# Designing a minibinder for a Shewanella DUF1285 domain-containing protein

Target: MPELEPAAQLRQITQGAQLCDEAPLFHIDNQGRWFYRGEPLPDKFCRLFATILHHKSEGYLLMTPVETVRVEVVEFPFIINDYEEAQDGQFTLTSSIGTQFQVASRDMFVVDEAAISVSLARGLSAKLGRACYYRFIEQYLLNQDGDAN

Starting binder: MEELIEKLKKVDFDKLSEEQLLELLMAGPSIEALANHVKFGPEHFEEYLKSNFEYTEENIKANEEWLKEI

Predicted starting complex, target first:
Amino acid sequence: MPELEPAAQLRQITQGAQLCDEAPLFHIDNQGRWFYRGEPLPDKFCRLFATILHHKSEGYLLMTPVETVRVEVVEFPFIINDYEEAQDGQFTLTSSIGTQFQVASRDMFVVDEAAISVSLARGLSAKLGRACYYRFIEQYLLNQDGDAN
Amino acid sequence: MEELIEKLKKVDFDKLSEEQLLELLMAGPSIEALANHVKFGPEHFEEYLKSNFEYTEENIKANEEWLKEI
Repeated sequence: MPELEPAAQLRQITQGAQLCDEAPLFHIDNQGRWFYRGEPLPDKFCRLFATILHHKSEGYLLMTPVETVRVEVVEFPFIINDYEEAQDGQFTLTSSIGTQFQVASRDMFVVDEAAISVSLARGLSAKLGRACYYRFIEQYLLNQDGDAN
Repeated sequence: MEELIEKLKKVDFDKLSEEQLLELLMAGPSIEALANHVKFGPEHFEEYLKSNFEYTEENIKANEEWLKEI
């Protein structure tokens, strides 16, 4: 039997199971910016789609009760460009697309060689952007070497 | 289907709140249709839906209820 041509893949719905072999149409770059078909989305729609974003074992998905759409994520879905610590130790984080997150305490941040990150709802995570990364180290990590004696 | 599409393409999505838009996404398979509208304009919303999606009776009803609330 001859192999199906690539054009026949546009009719994959007739086969029911082959509509899923295309690359994801949504992607999030290493700065947390959203693209659809290679074109940037306005921040309001980035924030909207972020509310239905999930990280599952099969990858990143936009999920509603009626459909699932794949998203390619380069590194982290959220990049944090500002944070504030309240008097109670709670943090408010602001992402590059204007999404805000509440984080209970400094202990929620994971520090490793390349990144400072935090786990969020729906299996998601955020990475501190470059300025926040160095600010966090200076504020919280370098001061630990003070007069311990 | 075509009646619903005609009503939806009259909606000014740029004026809706994020909450109202989320309710639209919950009411039917409109994720890519909305993204197409945002990037390419309202004509592409209609063409995309007609070419790529088939709304169920449940989705049509849910979208009609959504239209009454906005």

All structures and binding outcomes here are computed, not measured.

## K15P/L21I/F40M

Q: Is K15P/L21I/F40M a predicted gain, loss or neutral change for binding?

A: A large loss, so the starting design remains the current lead. There, binder Leu21 rests on target Phe45 and Leu48, and binder Phe40 on target Tyr36 and Arg37. The variant has no reliable placement, so blame cannot be assigned.

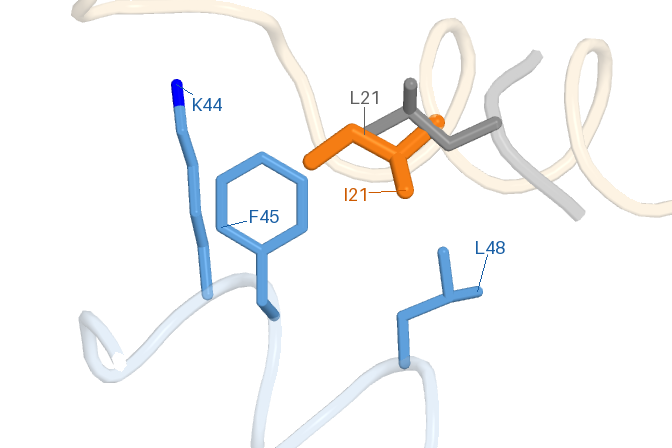
L21I beside target Lys44, Phe45 and Leu48, with the old side chain gray, the new orange and the target blue. Here and below, any dashes link polar atoms that lie close in one sampled model; the text follows the consensus of the predictions, so the two can differ.

## L16R/E32D/Y48M

Q: Is L16R/E32D/Y48M predicted to make the binder stick better?

A: No, much worse, and its position becomes uncertain. Binder Glu32 and Tyr48 only graze the target in the current lead, while Leu16 hydrogen-bonds to target Lys44 through its backbone. Arginine might disturb that loop.

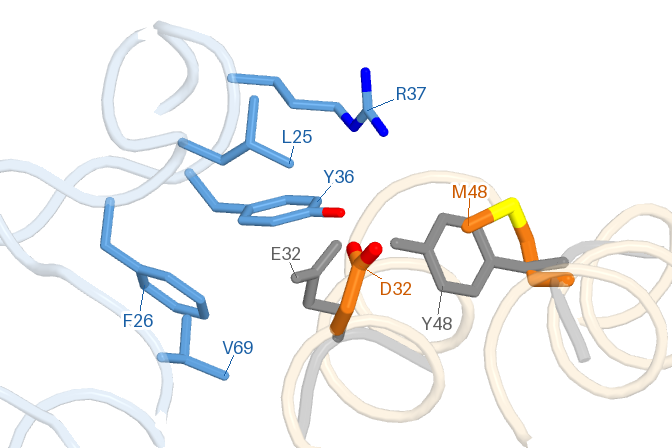
E32D and Y48M, overlaid on the earlier pose, near target Leu25, Tyr36 and Arg37.

## E18F/L22I/V38F

Q: Which way, if any, does E18F/L22I/V38F move predicted binding?

A: Sharply downward. Binder Phe18 lies against target Arg47, Leu48 and Thr51 but cannot form Glu18's salt bridge to Arg47, a plausible cost. Binder Ile22 settles on target Leu48, and Phe38 merely keeps valine's partners.

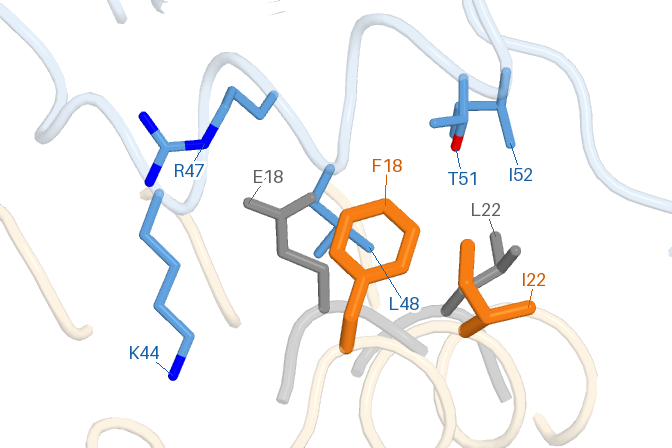
E18F and L22I near target Lys44, Arg47, Leu48 and Thr51.

## V38L/K39P/Y48N

Q: Does predicted binding go down after V38L/K39P/Y48N?

A: Yes, it does. In the binder's third helix, Leu38 loses target Pro42, and Pro39 gives up lysine's hydrogen bond to the target Pro40 backbone. Proline may also strain the helix. Binder Asn48 remains peripheral.

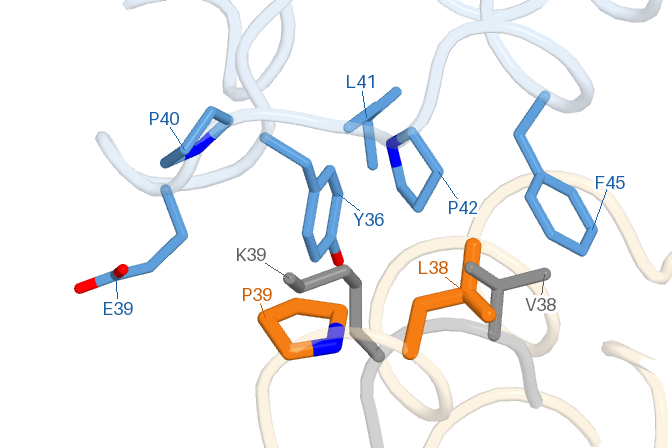
K39P and V38L near target Glu39, Pro40, Pro42 and Phe45.

## L25H/I31F/N36Q

Q: For predicted binding, is L25H/I31F/N36Q a gain, a loss or neutral?

A: A loss. Binder His25 leaves target Leu48 and Phe49 to hydrogen-bond with Thr64, perhaps a poor exchange for greasy contact. Binder Phe31 retains isoleucine's partners and Gln36 still bonds to target Tyr36, but binder Ser30 loses its backbone bond to target Glu67.

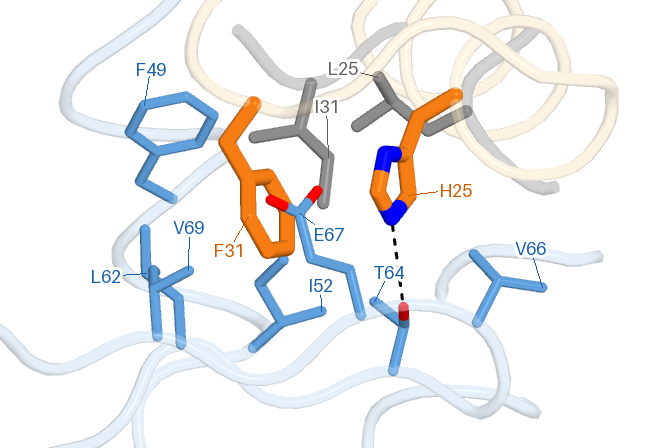
I31F and L25H near target Phe49, Thr64 and Glu67, with the old binder overlaid on the new pose.

## L22S/N36F

Q: Would L22S/N36F improve the predicted grip?

A: No, it stays roughly level, and the current lead stands. Binder position 22 remains marginal. Binder Phe36 touches target Tyr36 without asparagine's hydrogen bond, but binder Glu32 now supplies one, possibly compensating.

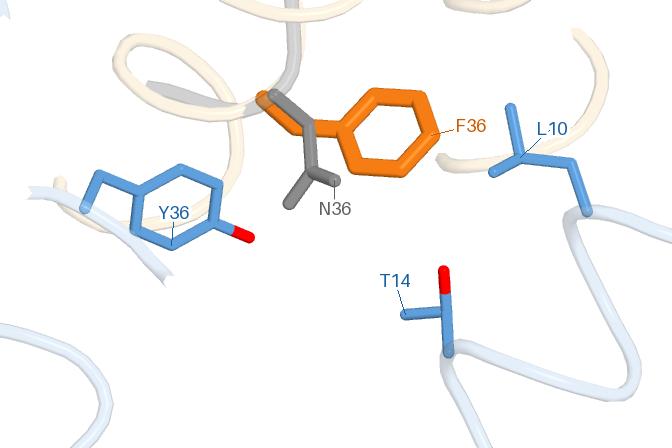
N36F near target Leu10, Thr14 and Tyr36, with the old binder overlaid on the new pose.

## L21K/L34K

Q: In what direction does L21K/L34K shift predicted binding?

A: Far downward, with no dependable binding geometry. Both binder leucines cover target Phe45 in the current lead. Burying charges against that nonpolar ring is probably costly.

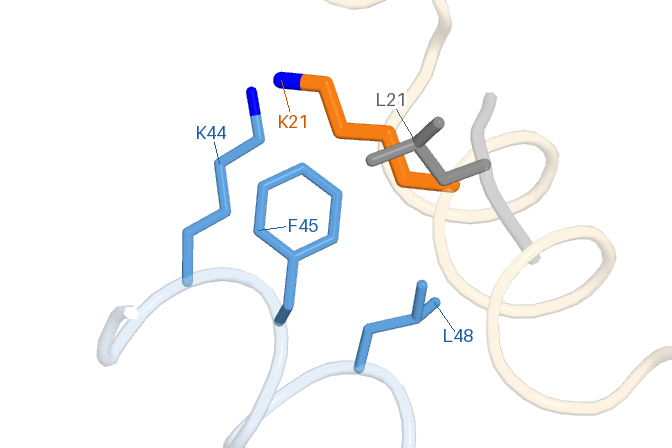
L21K, overlaid on the earlier pose, near target Lys44, Phe45 and Leu48.

## L16S/L34Y

Q: Does L16S/L34Y lower predicted binding?

A: Yes, greatly, and the placement is again unreliable. Serine may support the binder's Leu16 loop poorly, or tyrosine at 34 may crowd target Phe45.

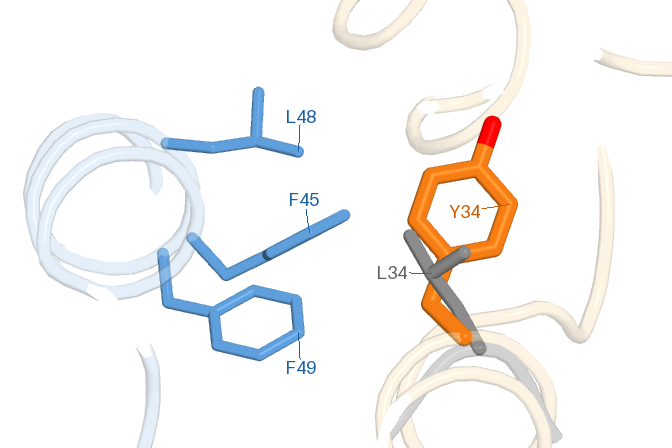
L34Y near target Phe45, Leu48 and Phe49.

## D14N/E32W

Q: Should D14N/E32W be labelled a predicted gain, loss or neutral change?

A: A gain, and it becomes the current lead. Binder Glu32 hardly reached the target, whereas Trp32 spreads across target Cys20, Glu22, Leu25, Phe26 and Val69. Binder Asn14 keeps the backbone bond to target Lys44, and binder Glu47 gains a salt bridge to target Arg37. Nonpolar coverage may help, though neither edit is tested alone.

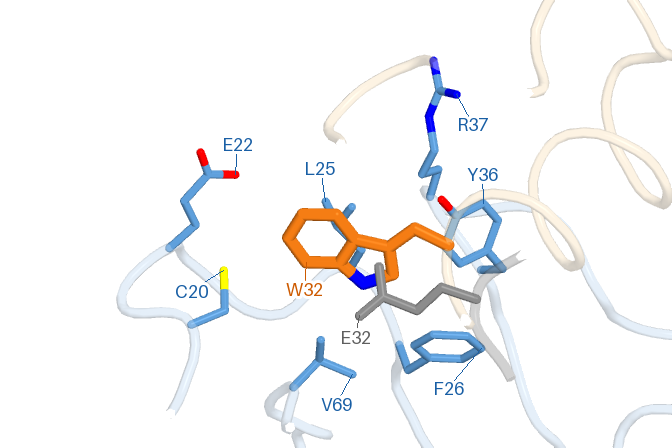
E32W near target Cys20, Glu22, Leu25, Phe26 and Val69.

## W32V/N59E/K61E

Q: Is the binder expected to hold on better with W32V/N59E/K61E?

A: Yes, and this is now the current lead. Binder Val32 keeps target Leu25 and Val69 and adds a backbone bond to Glu67, so tryptophan's bulk seems unnecessary. Binder Val38 regains target Pro42, while the salt bridge to Arg37 disappears. The new glutamates make little or no contact, leaving their role unexplained.

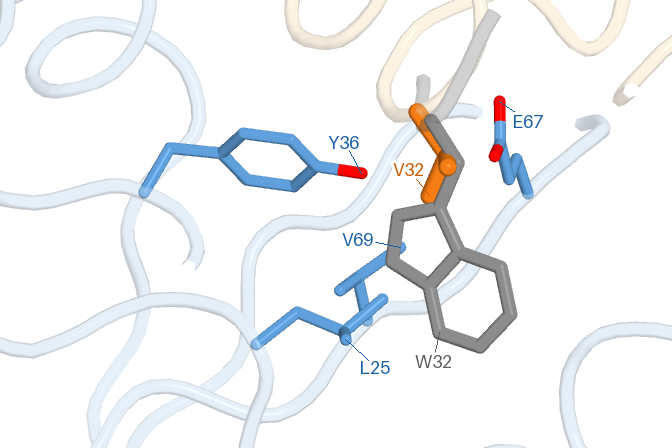
W32V near target Leu25, Glu67 and Val69, with the old binder overlaid on the new pose.

## E18P/K39Y

Q: Where does E18P/K39Y take predicted binding?

A: Steeply downward. Binder Pro18 loses target Lys44 and the Arg47 salt bridge, while Tyr39 preserves most of lysine's contacts. As with E18F, the missing charge pair is a likely contributor.

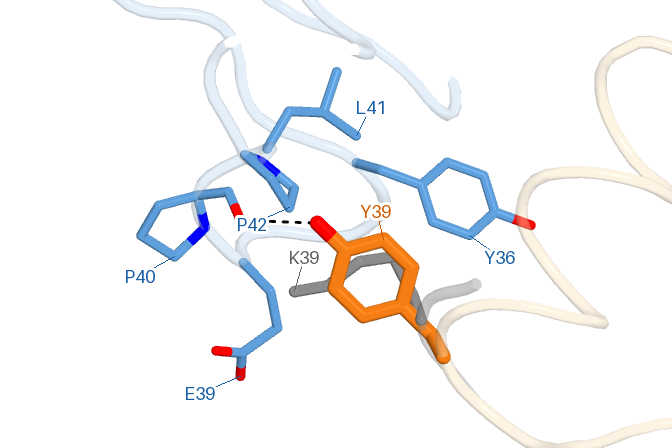
K39Y near target Tyr36, Glu39, Pro40 and Leu41.

## L16D/I31H

Q: Is binding expected to fall with L16D/I31H?

A: Yes, by a lot, and no trustworthy complex emerges. Binder Ile31 fills a pocket lined by target Phe26, Phe49, Ile52, Leu62 and Val69, where polar histidine probably fits poorly. Replacing binder Leu16 again confounds the result.

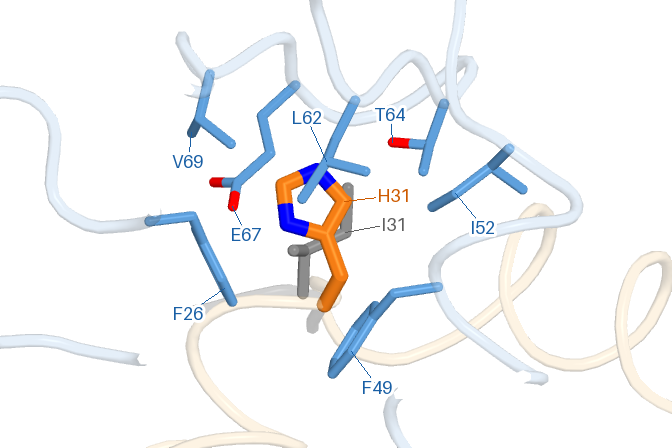
I31H near target Phe26, Phe49, Ile52, Leu62 and Val69.

## N14R/Y55R

Q: Gain, loss or neutral: what is predicted for N14R/Y55R?

A: A large loss, which the contacts do little to explain. Binder Arg14 keeps target Lys44 and Phe45, and position 55 has no steady contact either way. Repulsion from Lys44 is one possibility.

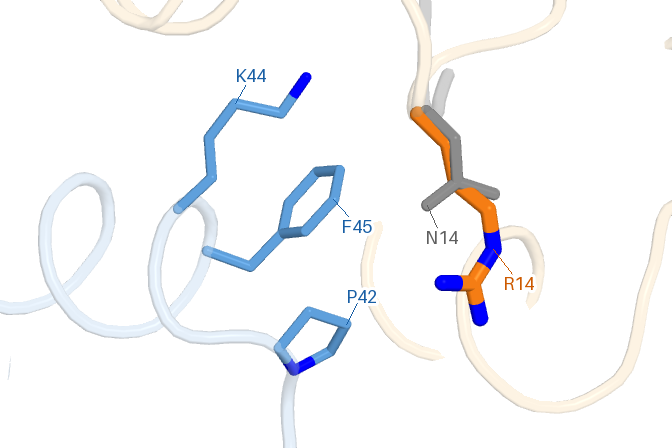
N14R near target Pro42, Lys44 and Phe45.

## P29I/I31W/V32M

Q: Does P29I/I31W/V32M tighten predicted binding?

A: No, it weakens it greatly. Binder Trp31 loses target Phe26, Leu62 and Val69, suggesting it is too large for the pocket. Binder Ile29 slips off target Glu67, although Met32 touches more than valine did.

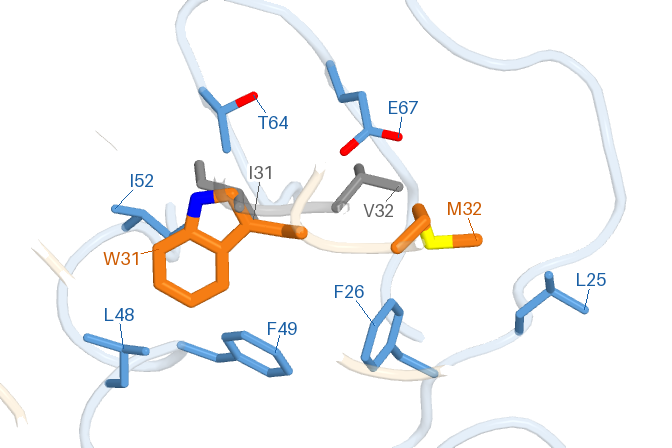
I31W and V32M near target Leu25, Phe26, Phe49 and Ile52.

## S30P/V32T/E59N

Q: Which way, if at all, does predicted binding move with S30P/V32T/E59N?

A: Downward. Binder Pro30 loses serine's backbone bond to target Glu67. Binder Thr32 adds a bond to Glu67 but surrenders target Leu25 and Val69, while Asn59 meets target Val66. The losses apparently outweigh the additions.

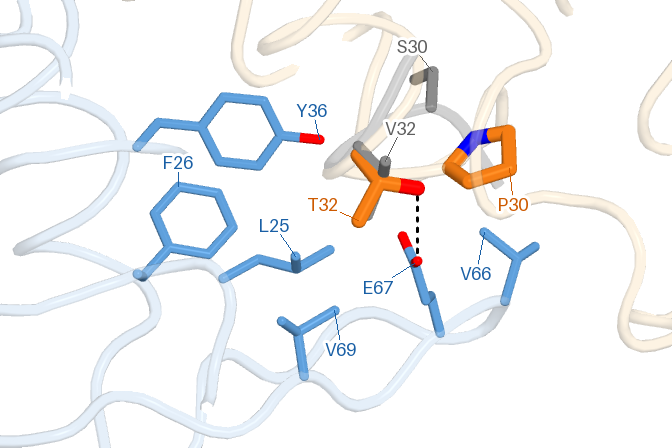
V32T and S30P near target Leu25, Val66, Glu67 and Val69.

## P29N/K39N

Q: After P29N/K39N, does predicted binding drop?

A: No, it rises, making this the current lead. Binder Asn39 trades lysine's packing and bond to the target Pro40 backbone for a bond to the target Glu39 backbone. Binder Asn29 only brushes target Val66 and Glu67, and binder Ala35 picks up target Phe49. The contacts offer no clear explanation.

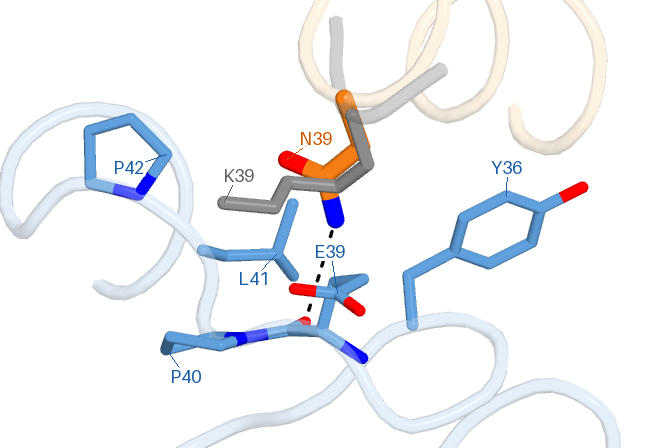
K39N near target Tyr36, Glu39, Pro40 and Leu41.

## What this target wants

The best design carries D14N/P29N/E32V/K39N/N59E/K61E and is predicted to bind far better than the start, with a confidently modelled interface.

Final binder: MEELIEKLKKVDFNKLSEEQLLELLMAGNSIVALANHVNFGPEHFEEYLKSNFEYTEEEIEANEEWLKEI

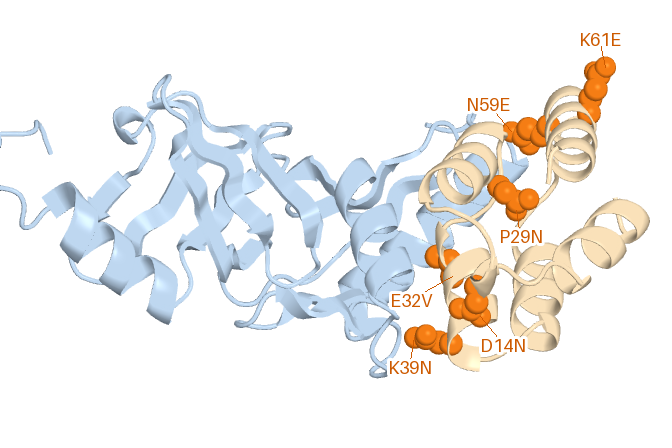
The final complex, target pale blue and binder pale orange, with side chains changed from the start as orange spheres.

Because edits came in groups, individual preferences are inferences. The predictions favor a nonpolar centre: binder Ile31 in the target pocket around Phe26, Phe49 and Leu62, with Ala35 alongside and a hydrophobic residue such as valine at 32. Binder leucines 21, 25 and 34, with Val38, cover target Phe45, Leu48 and Phe49, and binder Phe40 rests on target Tyr36 and Arg37.

Around that centre, they favor binder Glu18 paired with target Arg47, the Asn14 and Leu16 backbones bonded to target Lys44, Ser30 and the Ile31 backbone bonded to target Glu67, and Asn39 reaching the target Glu39 backbone. Binder positions 22 and 36 appear more tolerant.

They argue against aromatic rings at binder position 31, charged or polar replacements for the interface leucines, proline at 18, 30 or 39, and losing Leu16 or Glu18.